# Reading the edge of venom peptide La1

An arginine stands in the middle of this site on La1, a venom peptide from the scorpion Liocheles australasiae. Its long side chain offers a minibinder both a positive charge and a surface to lean on.

Target sequence: FGESCIAGRFIVPLGQQVTDQRDCALYKCVNYNKKFALETKRCATVNLKSGCKTVPGGAGAAFPSCCPMVTCK

Starting binder: MEYRMRFRLLEKAAEGVDEGVREGVAEVRVEGNRLKAIFFFPDPTPIILEQRIIGLNEEELEEVVKEDVAFALKLKTGREFSIDDLEFEMEKLN

Co-folded model of the target and the binder:
Amino acid sequence: FGESCIAGRFIVPLGQQVTDQRDCALYKCVNYNKKFALETKRCATVNLKSGCKTVPGGAGAAFPSCCPMVTCK
Amino acid sequence: MEYRMRFRLLEKAAEGVDEGVREGVAEVRVEGNRLKAIFFFPDPTPIILEQRIIGLNEEELEEVVKEDVAFALKLKTGREFSIDDLEFEMEKLN
């Protein structure tokens, strides 16, 4: 009932944050210049060199542990 | 480096979407391996996004920004979009 931001299927109360495990992202509802803003973090995008692979992040883990890990040999 | 990207949902993709979130502007700054963007819509709540980008050339970075626009629209609408549902106009500021 308090002040909140909408992030897709999530309602994020002001000053709170939530992990989106499906998209592996973090959403936070903040004050920004005396207005509300939805602060968002996503997994890194990495250009993989020859011989690098991605390994899935932890199933059910919170951001950023749910992000793919890059391993190179 | 700084970008401004105007974006708009194509008419077919915009069916059932509130008018306050059908178009907008992304103001993007890339410093080193960090991308920061602010997505402005006619509706009053901007989306601020931070993402690491590693080893991307300029063309690949442009594609990431387009994907981030589609993601921001998903956060506003609760619906999935692809970059093919959108029209973009990019302006590199420096």

The binder's fourth strand pairs with the target backbone from L38 to T45, and the following loop reaches target N47. The binder's helix meets that arginine, R42, through D68 and F71. All structures and effects here are computed, and none has been confirmed by experiment.

## The fourth strand, its loop and the helix

What happens with I53V and G55F in the loop and L75N in the helix? Predicted affinity holds level, so the starting design remains the incumbent, our best so far. F55 reaches target S50 and C52, and N75 adds a hydrogen bond to target Y27, without net benefit.

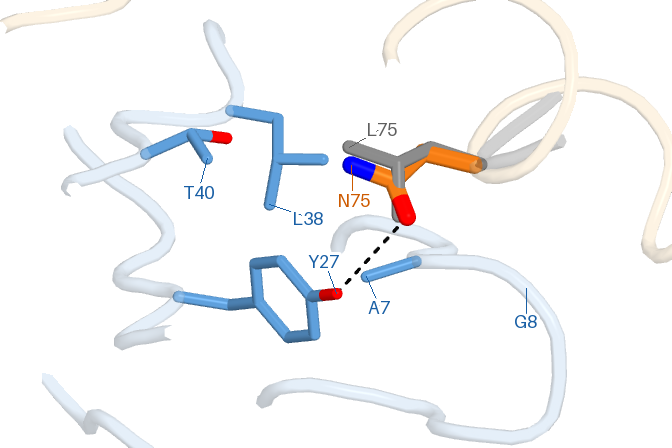
L75N beside target A7, G8 and Y27, with the old side chain gray, the new one orange and target residues blue. Here and below, any dashes link polar atoms that lie close in one sampled model; the discussion ignores those that don't recur across predictions.

Does the loop change I54L matter alone? It is predicted to be neutral and is not kept. Either isomer rests against target V46 and makes backbone hydrogen bonds to T45 and N47.

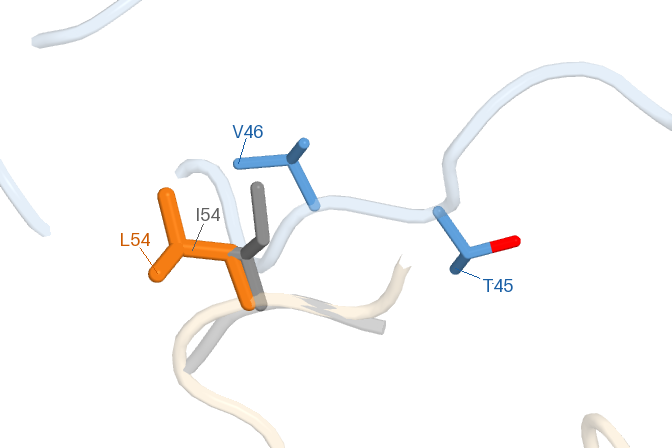
I54L beside target T45 and V46.

What if Q51K and R52A in the strand accompany I53V and L75N? Predicted affinity rises slightly, making this the incumbent. A52 retains the arginine's contacts with target A44 and T45, suggesting that a long side chain is unnecessary. N75 bonds to target Y27, while K51 brings a like charge near target R42. No single change can claim the gain.

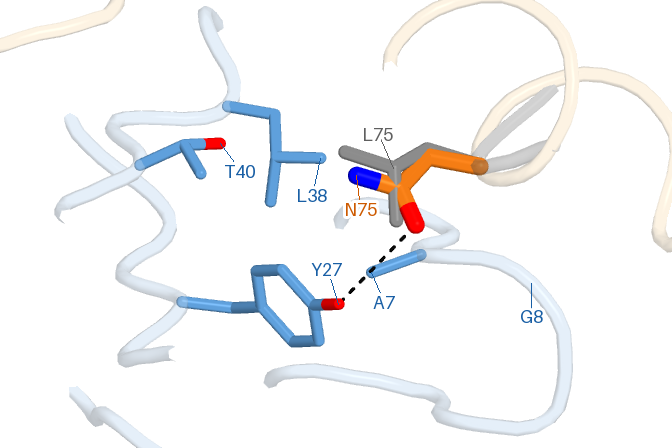
L75N among target A7, Y27 and L38.

How about I38S in the third strand, with A52Y, I54V and helix change V64S? Predicted binding hardly moves, and the incumbent stays. S38 loses contact with target Y32, while S64 trades packing against target T45 for a hydrogen bond. Y52 and V54 keep their predecessors' partners.

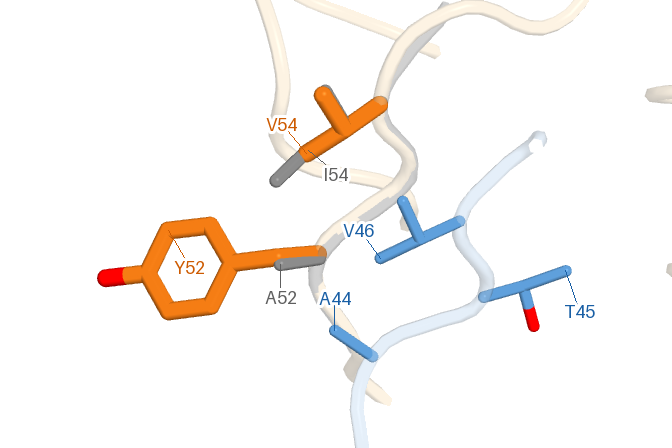
I54V and A52Y beside target A44, T45 and V46.

What does G55F do by itself? It is predicted to strengthen binding slightly and is carried forward. The backbone bond to target N47 persists, and the ring covers target S50 and C52, probably burying surface that glycine cannot. The first candidate included this change without gaining, so context may matter.

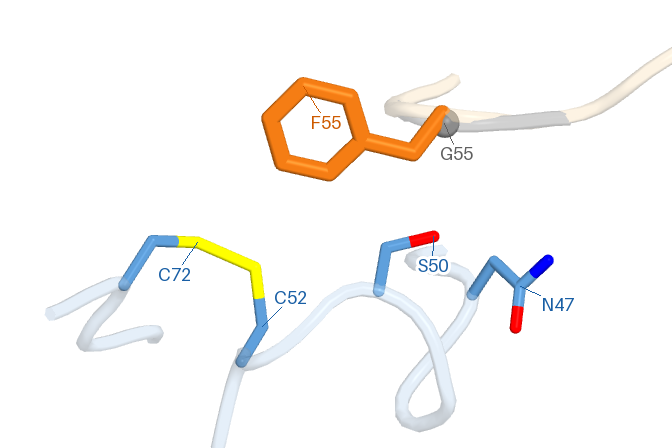
G55F near target N47, S50 and C52.

Suppose I54L comes with E27D, N57S and M90F, in the second strand, loop and fifth strand? The set is predicted to be neutral and is dropped. L54 lies against target V46 as isoleucine does, and the other positions make no lasting contact with La1.

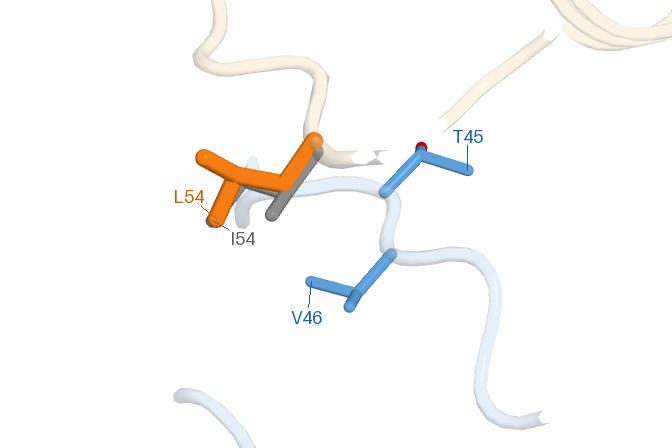
I54L next to target T45 and V46.

What follows from L49F and E50Q in the strand, plus F55P? Predicted affinity falls. F49 keeps leucine's partners and Q50 adds a bond to target E39, but P55 loses the aromatic ring's contact with target C52, one plausible cost.

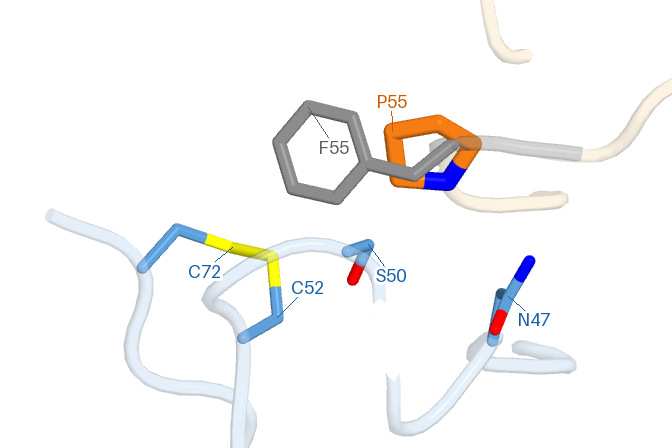
F55P near target N47, S50 and C52.

And shortening the strand's glutamate with E50D? Predicted affinity is about the same, so E50 stays. Aspartate gains a salt bridge to target K41 but gives up the backbone bond to R42, perhaps an even trade.

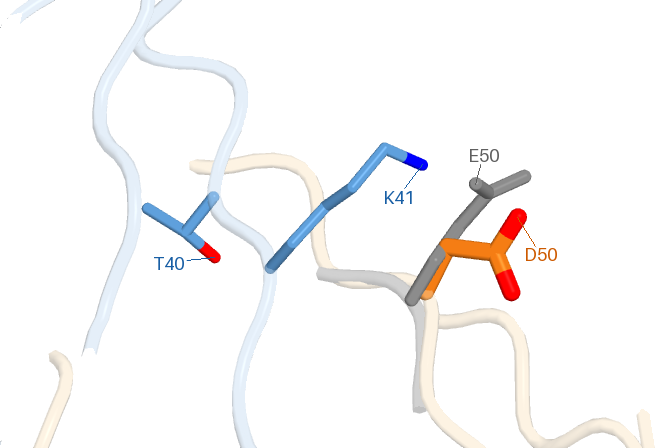
E50D beside target T40 and K41.

Where do L49N, E50A and N75E lead? This candidate is a poorer predicted binder. N49 only grazes target T40 and R42, where leucine sits snugly, and A50 loses the backbone bond to R42. E75 bonds to target T40 instead of Y27 and leaves A7. Any of these could contribute.

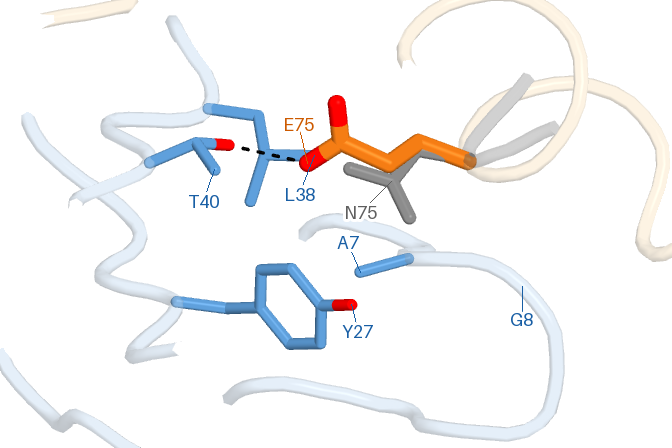
N75E among target A7, Y27 and T40.

What about K36T in the third strand, with V53N and I54E in the loop? Together they are predicted to weaken binding. Positions 36 and 53 have little or no contact with La1, so suspicion falls on E54, which puts a charge against nonpolar target V46 and loses backbone pairing with N47.

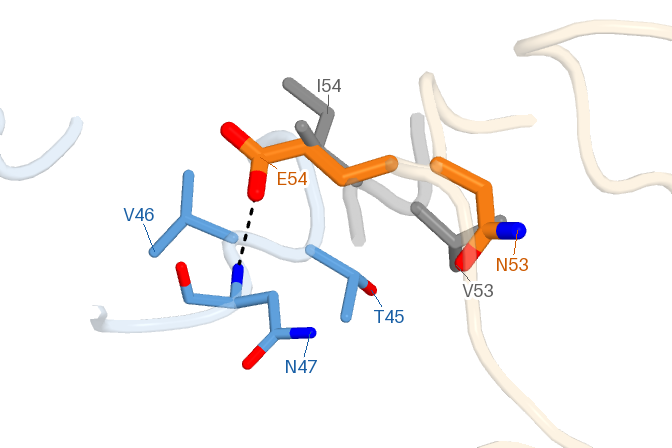
I54E and V53N beside target T45, V46 and N47.

## The helix face and the paired strand

How does the binder respond to I48Y, E50A and F71E? Predicted affinity falls sharply. The complex cannot be modelled reliably, so the new contacts are unknown. In the incumbent, I48 meets target Y32 and A37, and F71 covers target D23, Y27 and R42; disturbing either patch could be costly.

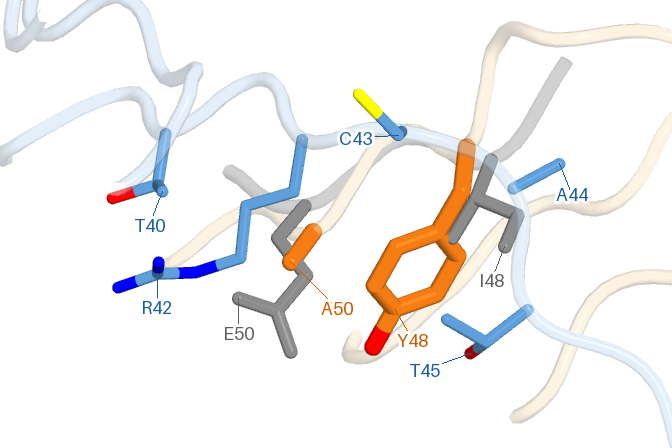
I48Y and E50A near target T40, R42 and T45, with the old binder laid onto the new pose.

What comes of the loop changes P44Q and N57S with V64A in the helix? They are predicted to be slightly beneficial, and all enter the incumbent. Q44 and S57 have no stable target partner, and A64 merely brushes target T45, against which valine rests. The contacts do not explain this gain.

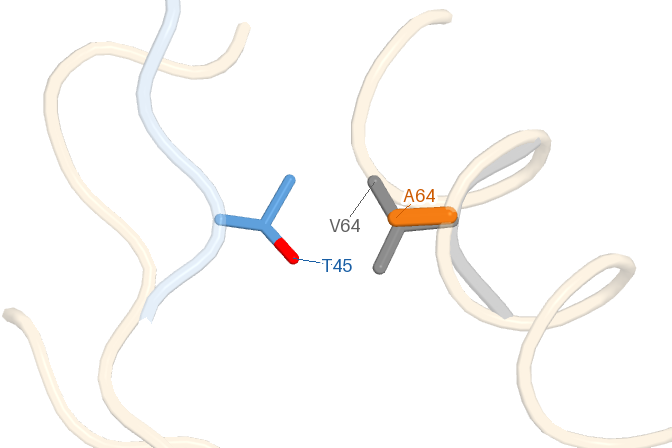
V64A beside target T45.

What if E50P puts proline in the strand, alongside I54L and M90F? This is a slightly better predicted binder and becomes the incumbent. Proline, lacking an amide hydrogen, gives up backbone bonds to target T40 and R42 but nestles against E39 and K41. N75 switches its hydrogen bond from target Y27 to T40. Since I54L and M90F appear in earlier neutral candidates, P50 is a plausible contributor, though never tested alone.

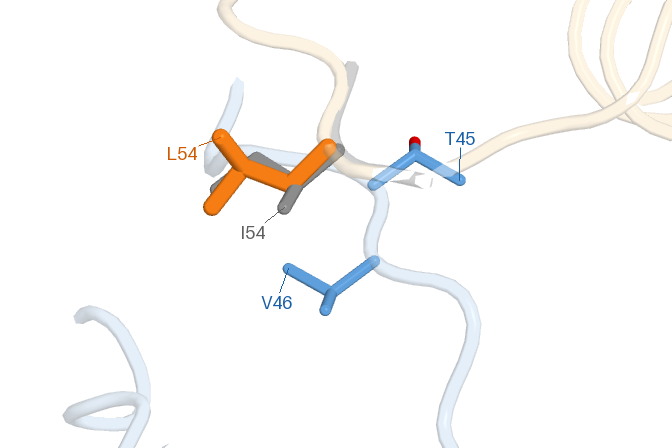
I54L alongside target T45 and V46.

How do P46Y, just before the strand, and A52E, L54G and N75E fare? They are predicted to be strongly deleterious, and no dependable arrangement emerges. Replacing P46, which fits against target Y32 and A37, or removing the L54 side chain from target V46 may loosen the strand's ends.

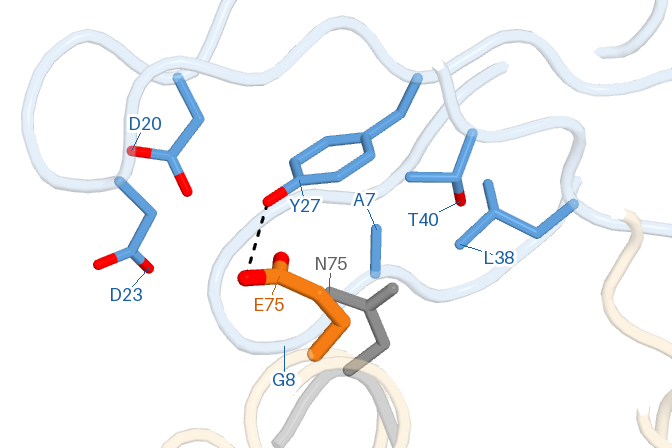
N75E near target G8, D23, Y27 and T40.

And I48W and A52S, with G78H in the loop after the helix? Predicted binding weakens greatly. W48 keeps its backbone bonds but leaves target Y32 and A37 for E39, suggesting that tryptophan is too bulky for isoleucine's place. S52 preserves alanine's contacts, and H78 gains a bond to target G8.

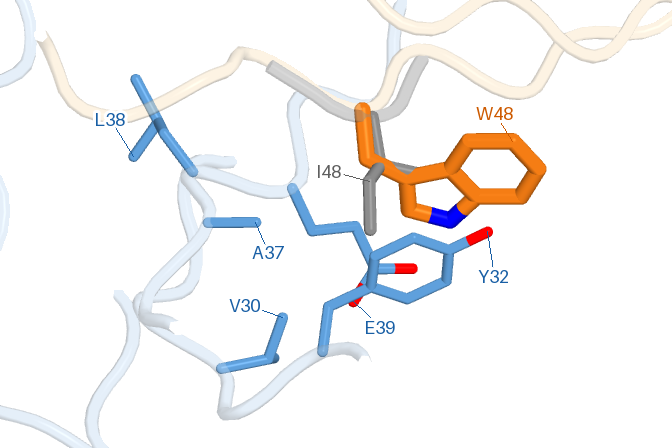
I48W among target Y32, A37 and E39.

What happens when A52L and F55P join F71E and N75E? The candidate is a far poorer predicted binder, although both glutamates form salt bridges with target R42. E71 abandons target D23, A25, Y27 and T40, P55 loses target S50 and C52, and L52 leaves target A44. Charge pairing apparently cannot repay so much lost packing.

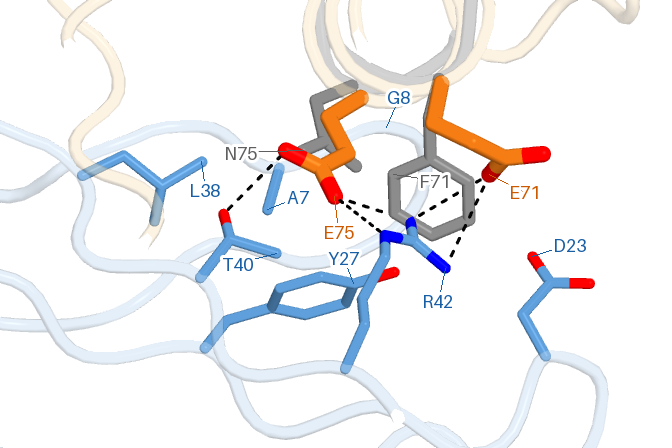
N75E and F71E near target Y27, T40 and R42.

## The flanks of the interface

What does F55Q do in the loop? Predicted affinity drops. Glutamine keeps the backbone bond to target N47 and touches C52, but loses S50. A flexible polar chain probably covers this patch less well than a flat ring.

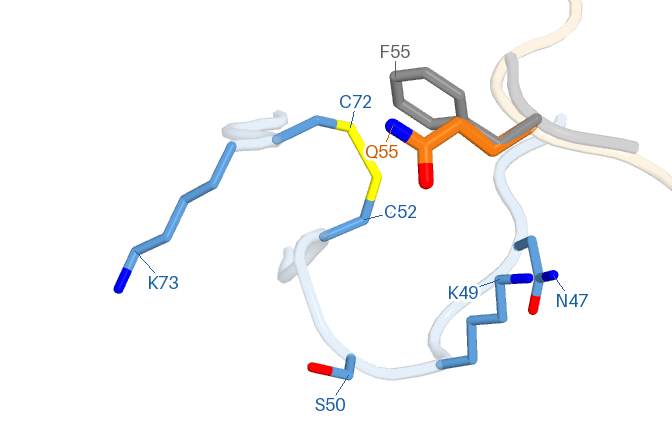
F55Q beside target N47, S50 and C52.

How about I47W and P50F in the strand, with V53S? They are predicted to weaken binding severely. Yet F50 restores backbone bonds to target T40 and R42, and W47 also bonds to T40. Binder L49 loses target T40 and F71 loses target A25, so the larger rings may unsettle their neighbours, but the contacts hardly explain so large a fall.

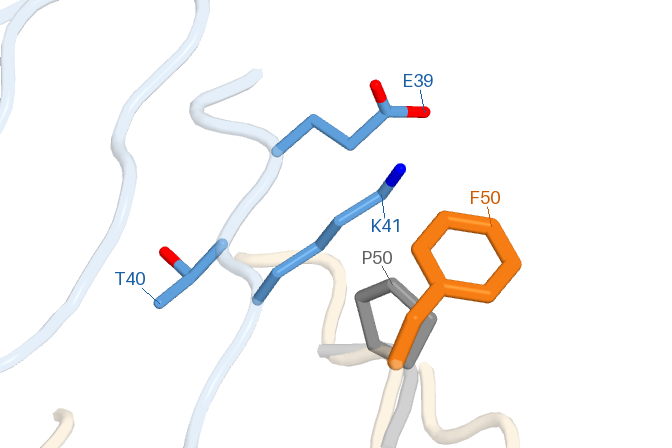
P50F beside target E39, T40 and K41.

What if N75L restores the helix's original leucine? The change is predicted to be deleterious. Leucine touches target A7, Y27, L38 and T40 but cannot make asparagine's side-chain hydrogen bond to T40. That bond seems worth more here than extra nonpolar contact.

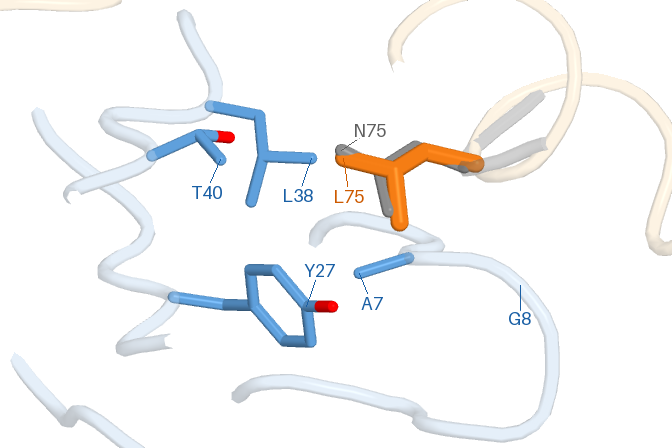
N75L among target A7, Y27, L38 and T40.

## The whole interface

The best design is the candidate that adds E50P, I54L and M90F, and it also carries P44Q, Q51K, R52A, I53V, G55F, N57S, V64A and L75N. Its slight steps add up to a far better predicted binder than the start.

Final binder: MEYRMRFRLLEKAAEGVDEGVREGVAEVRVEGNRLKAIFFFPDQTPIILPKAVLFLSEEELEEAVKEDVAFALKNKTGREFSIDDLEFEFEKLN

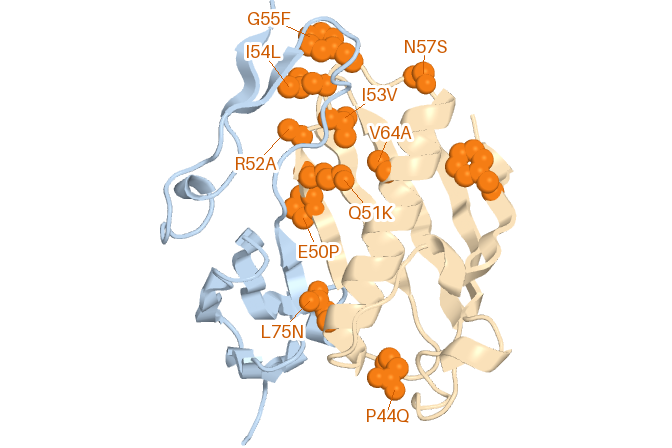
The final complex, with the target pale blue, the binder pale orange and side chains that differ from the start as orange spheres.

What, then, does La1 want? The predictions favor a strand paired along its backbone and held by fitted nonpolar side chains: P46 and I48 at target Y32 and A37, L49 at target T40 and R42, and leucine or isoleucine at 54 against target V46. Alanine suffices at binder position 52, and proline is accepted at 50. On the helix, they favor F71 over target Y27 and R42, with D68 and K74 pairing with target R42 and D23.

The clearest evidence, from single changes, favors phenylalanine at 55 over target S50 and C52, and asparagine at 75 near target T40. Combined changes argue more tentatively against bulky rings at binder positions 47 and 48, proline at 55, and glutamate at 54, 71 or 75. Added salt bridges or hydrogen bonds do not by themselves ensure higher predicted affinity.